Researcher: The target is a CPXCG motif-containing cysteine-rich protein from Pseudomonadota, possibly just one domain of it: MATTIENYFQPGWRDQLHTCAACEWKGSSRAMVMELDEDATEYDCPVCENPMLVVLHPDLAQVRAAAAEGNAEAQEQLDIVASAPRPE

The starting binder is a nanobody: QVQLQESGGGLVQAGGSLRLSCAASGSTISSFAMGWYRQAPGKQRELVAVIYDGNRRYADSVKGRFTISRDNAKNTVYLQMDSLRPEDTAVYYCNAYNPALTFVEYWGQGTQVTVSS

The predicted pose of the binder on its target:
Amino acid sequence: MATTIENYFQPGWRDQLHTCAACEWKGSSRAMVMELDEDATEYDCPVCENPMLVVLHPDLAQVRAAAAEGNAEAQEQLDIVASAPRPE
Amino acid sequence: QVQLQESGGGLVQAGGSLRLSCAASGSTISSFAMGWYRQAPGKQRELVAVIYDGNRRYADSVKGRFTISRDNAKNTVYLQMDSLRPEDTAVYYCNAYNPALTFVEYWGQGTQVTVSS
């Protein structure tokens, strides 16, 4: 069963070690097979492709909240919004 | 506004190497998924490589031959292409996609890579 991260700005999820339930491979998301989707990024076991981690992409409200708490990555995203063209 | 400018394309013999660069201006791209796509005449645009959050993914046809990398200090993404083949001939496009801000996506104008046998 894959672990889901619902708070993209939660500290430490990228360094957390996971064990594959199917084949017992161990590692962090940095060593997993990444699949980038519209609403989430899925990380799969590199040995057997079992899904191990799903990280939900933040919405703008979550970005604003994290920036208000001092998250530097979230503030960078707000700076991008300020300079990006408006959606049509 | 982010603007993406590709460079490094050209004509090369089969077996040769090229290094493509994609320089971004207007905003920092460190949080973007940065990708290289290519389109050969009469074909659909296809993913070549993507780098996001320290992870890299490659199309099967280029694994072991191409390497994507990024230099956040220079706001630039690279595609090192080794062991080039005639079927790698295409226009190569740089793409920046922001998973945290899904309405923010940018494309470069493309650079031609031609591999002669």
């Amino acid at each position: 069963m894959a672990t889901t991260i619902e708070n993209y700005f939660q500290p430490g999820w990228r360094d957390q070690l996971h064990t594959c339930a199917a084949c017992e491979w161990k590692g962090s998301s940095r060593a997993m097979v990444m699949e980038l989707d519209e609403d989430a990024t899925e990380y799969d076991c590199p040995v057997c492709e079992n899904p191990m981690l799903v990280v939900l992409h933040p919405d703008l409200a979550q970005v604003r909240a994290a920036a208000a708490e001092g998250n530097a990555e979230a503030q960078e995203q707000l700076d991008i919004v300020a300079s990006a063209p408006r959606p049509e | 506004q982010v603007q993406l400018q590709e460079s490094g394309g050209g004509l090369v013999q089969a077996g040769g190497s090229l290094r493509l660069s994609c320089a971004a201006s207007g905003s920092t791209i460190s949080s973007f998924a940065m990708g290289w796509y290519r389109q050969a005449p009469g074909k659909q645009r296809e993913l070549v490589a993507v780098i996001y959050d320290g992870n890299r993914r490659y199309a099967d046809s280029v694994k072991g031959r191409f390497t994507i990398s990024r230099d956040n200090a220079k706001n630039t993404v690279y595609l090192q292409m080794d062991s080039l083949r005639p079927e790698d001939t295409a226009v190569y496009y740089c793409n920046a996609y922001n998973p945290a801000l899904t309405f923010v996506e940018y494309w470069g104008q493309g650079t031609q890579v031609t591999v002669s046998s």

Where do they meet?

Modeller: The nanobody's CDR2 lies against the target's strand residues Met34 and Leu36, near Arg14 and Arg30. CDR1 and CDR3 meet a target helix bearing Glu76, Gln77 and Ile80, and CDR3 also reaches the target's His57 and Pro58. Numbering is sequential along each chain, with no antibody scheme. All structures and binding changes here are computed predictions, not observations. Each mutant is compared with the template, the best design so far.

Researcher: What does Pro99 to Leu do in CDR3?

Modeller: The proline rests against the target's Leu36 and His57, and its backbone hydrogen-bonds to His57. Predicted binding is essentially unchanged. Leucine keeps both neighbours without the hydrogen bond, so either nonpolar side chain seems to serve. The template stays.

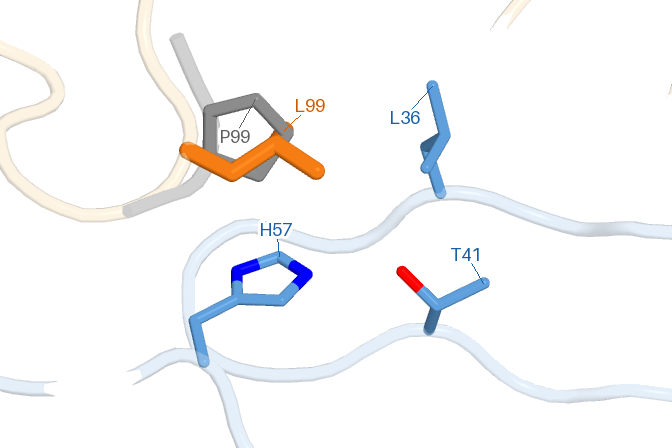
Pro99 to Leu beside the target's Leu36, Thr41 and His57, with the old side chain gray, the new one orange and target residues blue. Only one of the repeated predictions is pictured each time, with dashes for its possible hydrogen bonds; some don't hold up in repeat predictions, and the text doesn't count them.

Researcher: And Arg56 to Thr in CDR2?

Modeller: This arginine has no lasting contact with the target. The prediction shows no real change. Threonine makes no contact either, and the substitution is set aside.

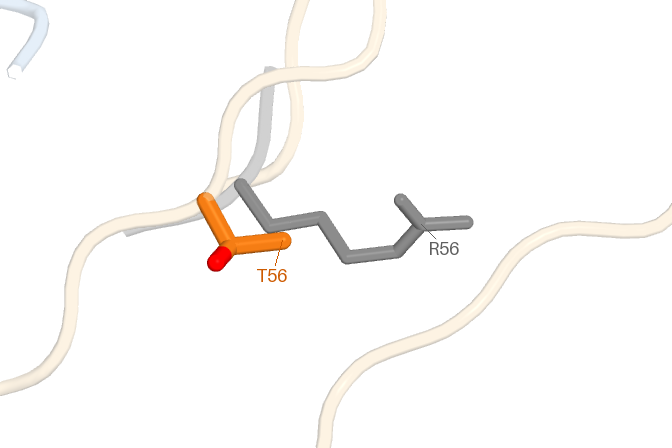
Arg56 to Thr, with no target residue near enough to draw.

Researcher: What about Ser27 to Gly in CDR1?

Modeller: The serine only grazes the target's Ile80 and Ser83. This is a predicted gain, and the mutant becomes the template. Glycine makes no consistent contact, and the binder's Pro99 loses its hydrogen bond, so the contacts don't explain it. Glycine's backbone freedom may let the loop settle more comfortably.

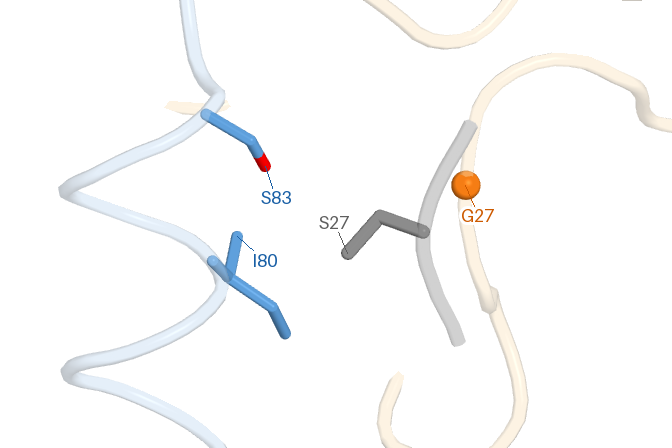
Ser27 to Gly near the target's Ile80 and Ser83.

Researcher: How does Ala100 to Pro fare in CDR3?

Modeller: The alanine nestles among the target's Tyr8, Pro58 and Gln77. Predicted binding holds level, so the template stands. Proline keeps those neighbours. The binder's Leu101 gains the target's Leu60 and Val63 but leaves Ile80, and hydrogen bonds come and go elsewhere, which looks like an even trade.

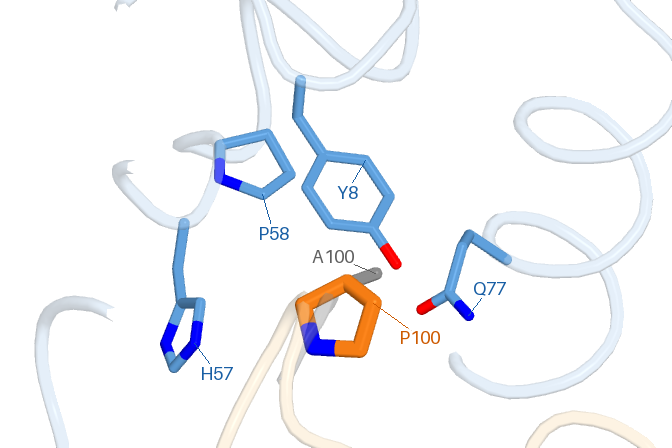
Ala100 to Pro among the target's Tyr8, His57, Pro58 and Gln77.

Researcher: Suppose CDR2 takes Tyr52 to Asp.

Modeller: The tyrosine hydrogen-bonds to the target's Tyr8 and covers Met34 and Leu36. There is little predicted difference, and tyrosine stays. Aspartate retains only Met34, but the binder's Asp53 forms a salt bridge with the target's Arg30, which may offset the lost contacts.

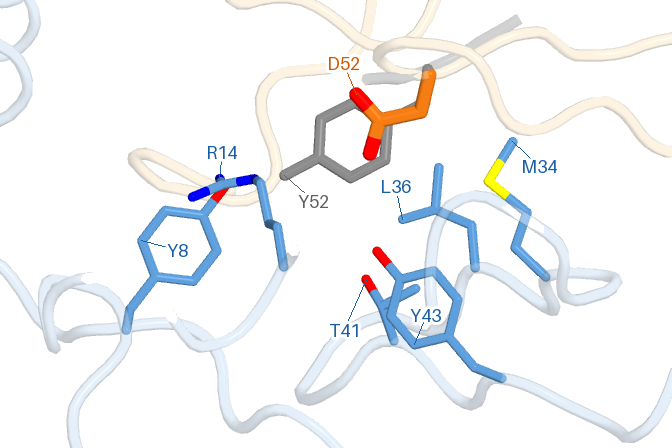
Tyr52 to Asp with the target's Tyr8, Arg14, Met34, Leu36, Thr41 and Tyr43.

Researcher: What happens with Phe32 to Tyr, Ala33 to Ile and Tyr52 to Leu together?

Modeller: In CDR1, Phe32 leans on the target's Ile80 and Ala33 brushes its Leu36, while Tyr52 sits as just described. The combination brings a large predicted loss and is dropped. No reliable bound arrangement emerges, so there are no new contacts to read. Crowding from isoleucine is conceivable, but no single substitution can be blamed.

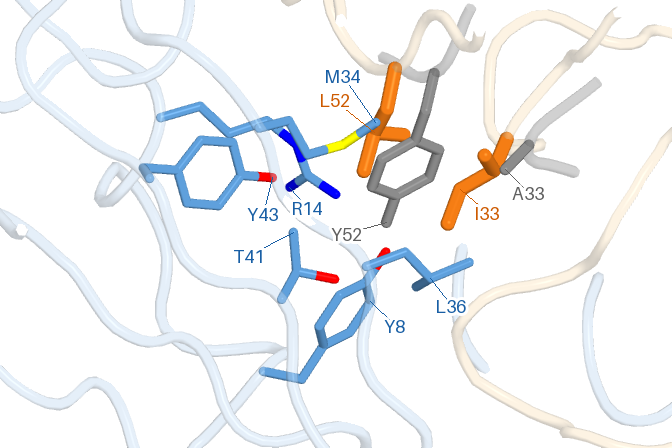
Tyr52 to Leu and Ala33 to Ile with the target's Tyr8, Arg14, Met34, Leu36, Thr41 and Tyr43.

Researcher: And Gly54 to Ala in CDR2?

Modeller: The glycine makes no regular contact with the target. The predicted effect is negligible, and the template is unaltered. Alanine skims the target's Arg30, and the binder's Arg57 loses a hydrogen bond to the target's Met34 backbone. A methyl group apparently fits without adding anything.

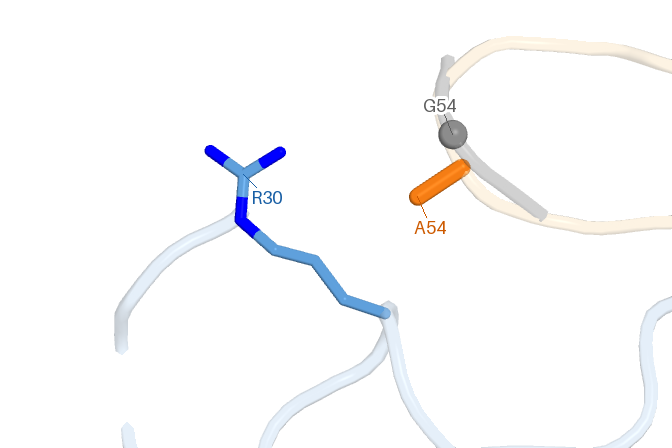
Gly54 to Ala beside the target's Arg30.

Researcher: What about its neighbour, Asn55 to Ala?

Modeller: The asparagine hydrogen-bonds to the backbone of the target's Ser29, Arg30 and Met32, and touches Met34. A large predicted gain follows, making this the template. Alanine tucks against the target's Met34 and Tyr43, and its backbone hydrogen-bonds to that of Arg30. The binder's Asp53 gains a salt bridge to that arginine, and its Tyr52 a hydrogen bond to the target's Arg14. A small nonpolar group probably lets the loop seat better, and avoids the cost of stripping water from an amide.

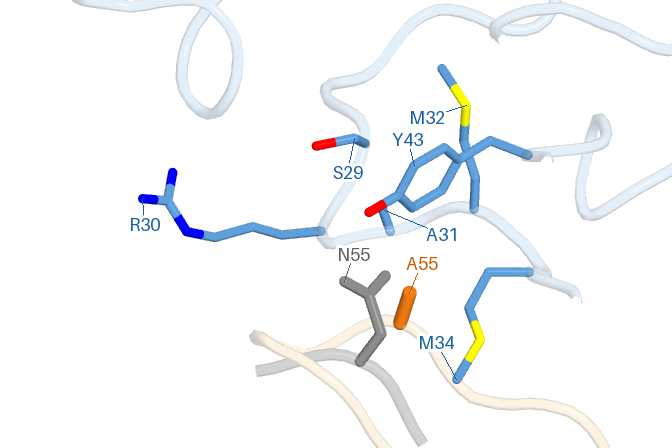
Asn55 to Ala with the target's Ser29, Arg30, Ala31, Met32, Met34 and Tyr43.

Researcher: How does Arg56 to Thr do on this template?

Modeller: Here the arginine makes a backbone-to-backbone hydrogen bond with the target's Met34. The result is a predicted gain, and it is carried forward. Threonine keeps that bond, and the binder's Tyr97 gains contact with the target's Leu36. Threonine favors extended backbones, which may matter now that this position pairs with a target strand. That would explain why it made no difference earlier.

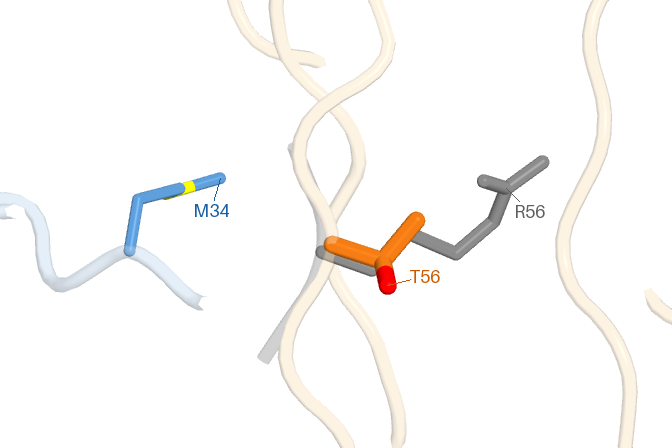
Arg56 to Thr beside the target's Met34.

Researcher: What does Thr102 to Leu do in CDR3?

Modeller: The threonine lies against the target's His57. The mutant suffers a large predicted loss, so threonine stays. Leucine makes only glancing contact with the target's Glu38 and His57. The binder's Tyr97 leaves the target's Leu36, and its Asp53 leaves Arg30. A longer, greasier side chain seems to suit this polar spot poorly and unsettle the wider fit.

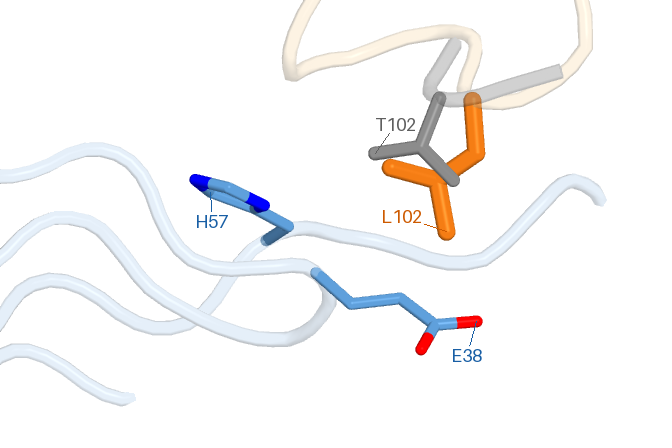
Thr102 to Leu near the target's Glu38 and His57.

Researcher: And Asn98 to Leu, in the same loop?

Modeller: The asparagine hydrogen-bonds to the target's Gln77. The predicted loss is large, and the template is kept. Leucine touches the target's Gln77 and Ile80 but cannot replace that bond. The binder's Ser31 also switches from Gln77 to Glu76, and its Tyr52 lets go of the target's Arg14. Nonpolar contact appears a poor exchange for this polar network.

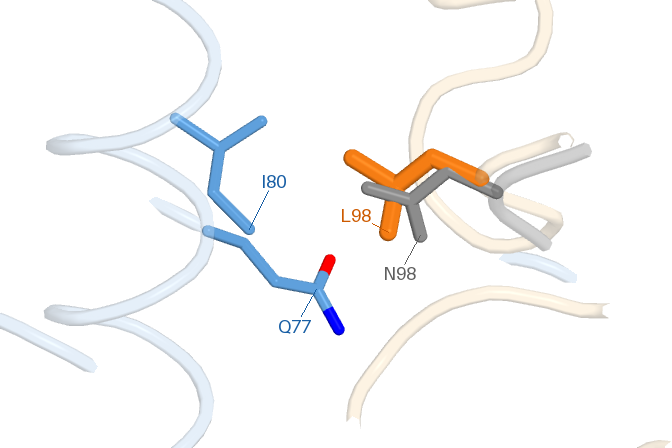
Asn98 to Leu beside the target's Gln77 and Ile80.

Researcher: What if it is Asn98 to His?

Modeller: Starting from the same bond to the target's Gln77, this too gives a large predicted loss and is discarded. Histidine touches Gln77 without hydrogen-bonding to it, and the binder's Ser31 and Tyr52 again lose their bonds to Gln77 and Arg14. Polarity alone seems insufficient; asparagine's size and geometry probably matter.

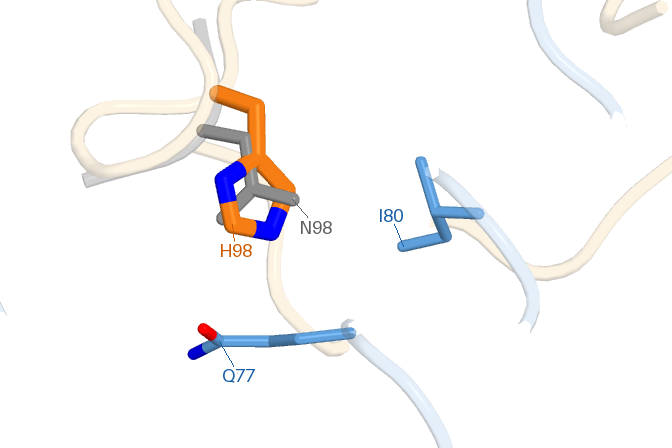
Asn98 to His beside the target's Gln77 and Ile80.

Researcher: How about Ala100 to Phe?

Modeller: The alanine now touches the target's Tyr8 and Gln77. It comes out as a predicted loss, so alanine remains. Phenylalanine adds the target's His57 and Pro58, yet those same bonds from the binder's Ser31 and Tyr52 disappear. Since proline was tolerated, the space may accept a compact ring while a bulky one shifts the binder.

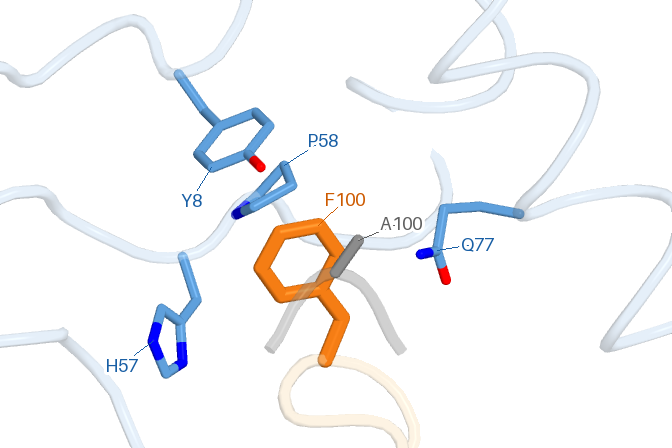
Ala100 to Phe among the target's Tyr8, His57, Pro58 and Gln77.

Researcher: And Gly54 to Asn?

Modeller: In this template the glycine just brushes the target's Arg30. The model predicts a loss, and glycine is retained. Asparagine gets no better hold, while the binder's Asp53 loses its contact and salt bridge with that arginine. With alanine neutral earlier, the larger side chain may be what disturbs the turn.

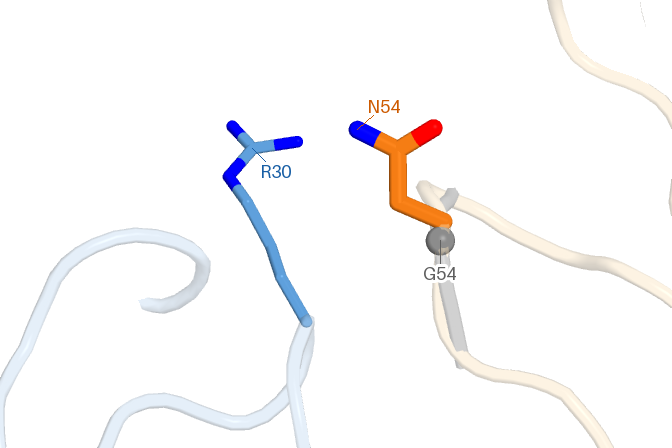
Gly54 to Asn beside the target's Arg30.

Researcher: What does Asp53 to Glu do?

Modeller: This CDR2 aspartate forms salt bridges with the target's Arg14 and Arg30. Predicted binding hardly moves, so the template stays. Glutamate keeps the Arg14 bridge and lies against that residue, but gives up Arg30 and approaches the like charge of the target's Glu73. Either acid seems workable, so the Arg30 bridge alone is unlikely to explain the other outcomes.

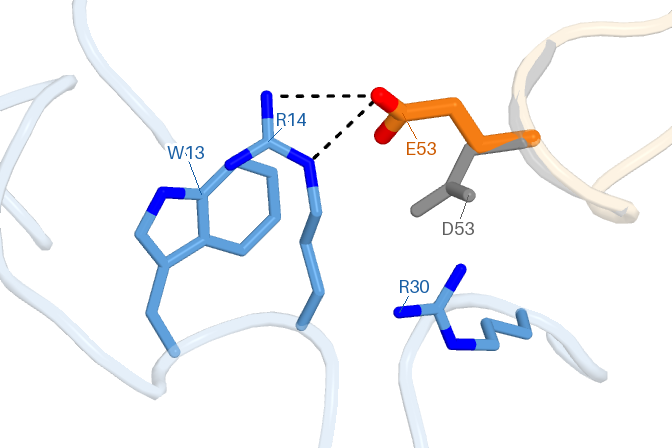
Asp53 to Glu with the target's Trp13, Arg14 and Arg30.

Researcher: What about Tyr97 to His, Pro99 to Leu and Ala100 to Pro together in CDR3?

Modeller: Tyr97 rests on the target's Leu36, Pro99 on its Tyr8 and His57, and Ala100 on its Tyr8 and Gln77. Together they yield a predicted gain and become the template. His97 keeps the target's Leu36, which Leu99 also reaches while hydrogen-bonding through its backbone to Gln77. Pro100 adds the target's His57 and Pro58, though the binder's Leu101 gives up packing against Gln77, Ile80 and Val81. The loop may fit better as a whole. Leu99 and Pro100 were each neutral on earlier templates and His97 is untested alone, so none can take the credit.

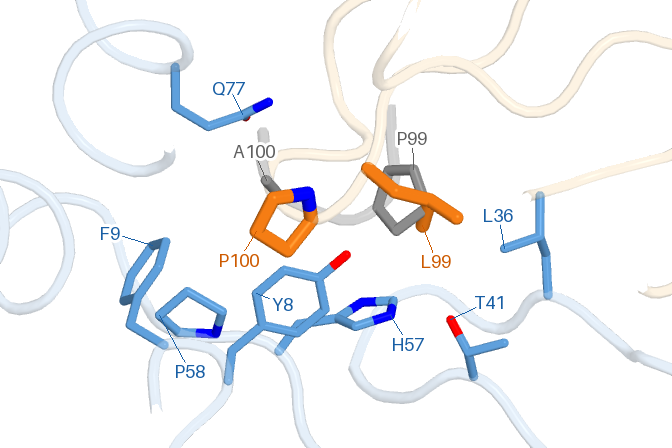
Ala100 to Pro and Pro99 to Leu with the target's Tyr8, Phe9, Leu36, Thr41, His57, Pro58 and Gln77.

Researcher: Which design is best overall?

Modeller: That mutant, with a confidently modelled interface and a large predicted gain over the start. It carries Gly27, Ala55, Thr56, His97, Leu99 and Pro100: QVQLQESGGGLVQAGGSLRLSCAASGGTISSFAMGWYRQAPGKQRELVAVIYDGATRYADSVKGRFTISRDNAKNTVYLQMDSLRPEDTAVYYCNAHNLPLTFVEYWGQGTQVTVSS

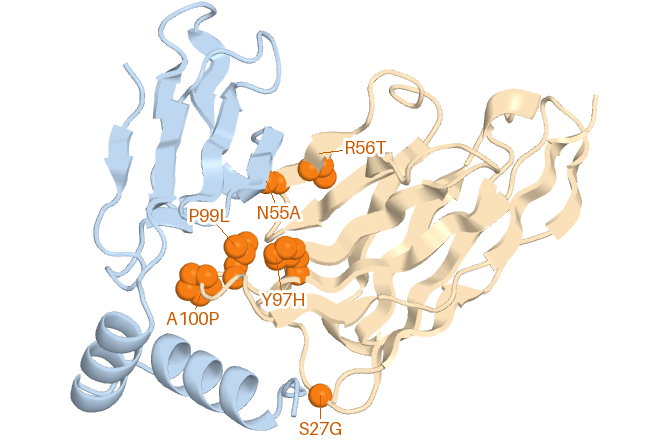
The final complex, with the target pale blue, the binder pale orange and side chains that differ from the start as orange spheres.

Researcher: So what does this target want from a binder?

Modeller: The predictions favor a CDR2 that pairs with the target's backbone around Met32 and Met34, with small, nonpolar Ala55 against the target's Met34 and Tyr43, and Thr56 alongside. They favor keeping binder position 54 small, and accept either acid at 53, facing the target's Arg14. In CDR3 they favor Asn98 bonded to the target's Gln77, Thr102, and a compact residue at 100. His97 and Leu99 over the target's Leu36 are favored as a set with Pro100, and CDR1 does better with Gly27. The things to avoid are leucine or histidine at binder position 98, leucine at 102, phenylalanine at 100, asparagine at 54 or 55, and the combination of Tyr32, Ile33 and Leu52.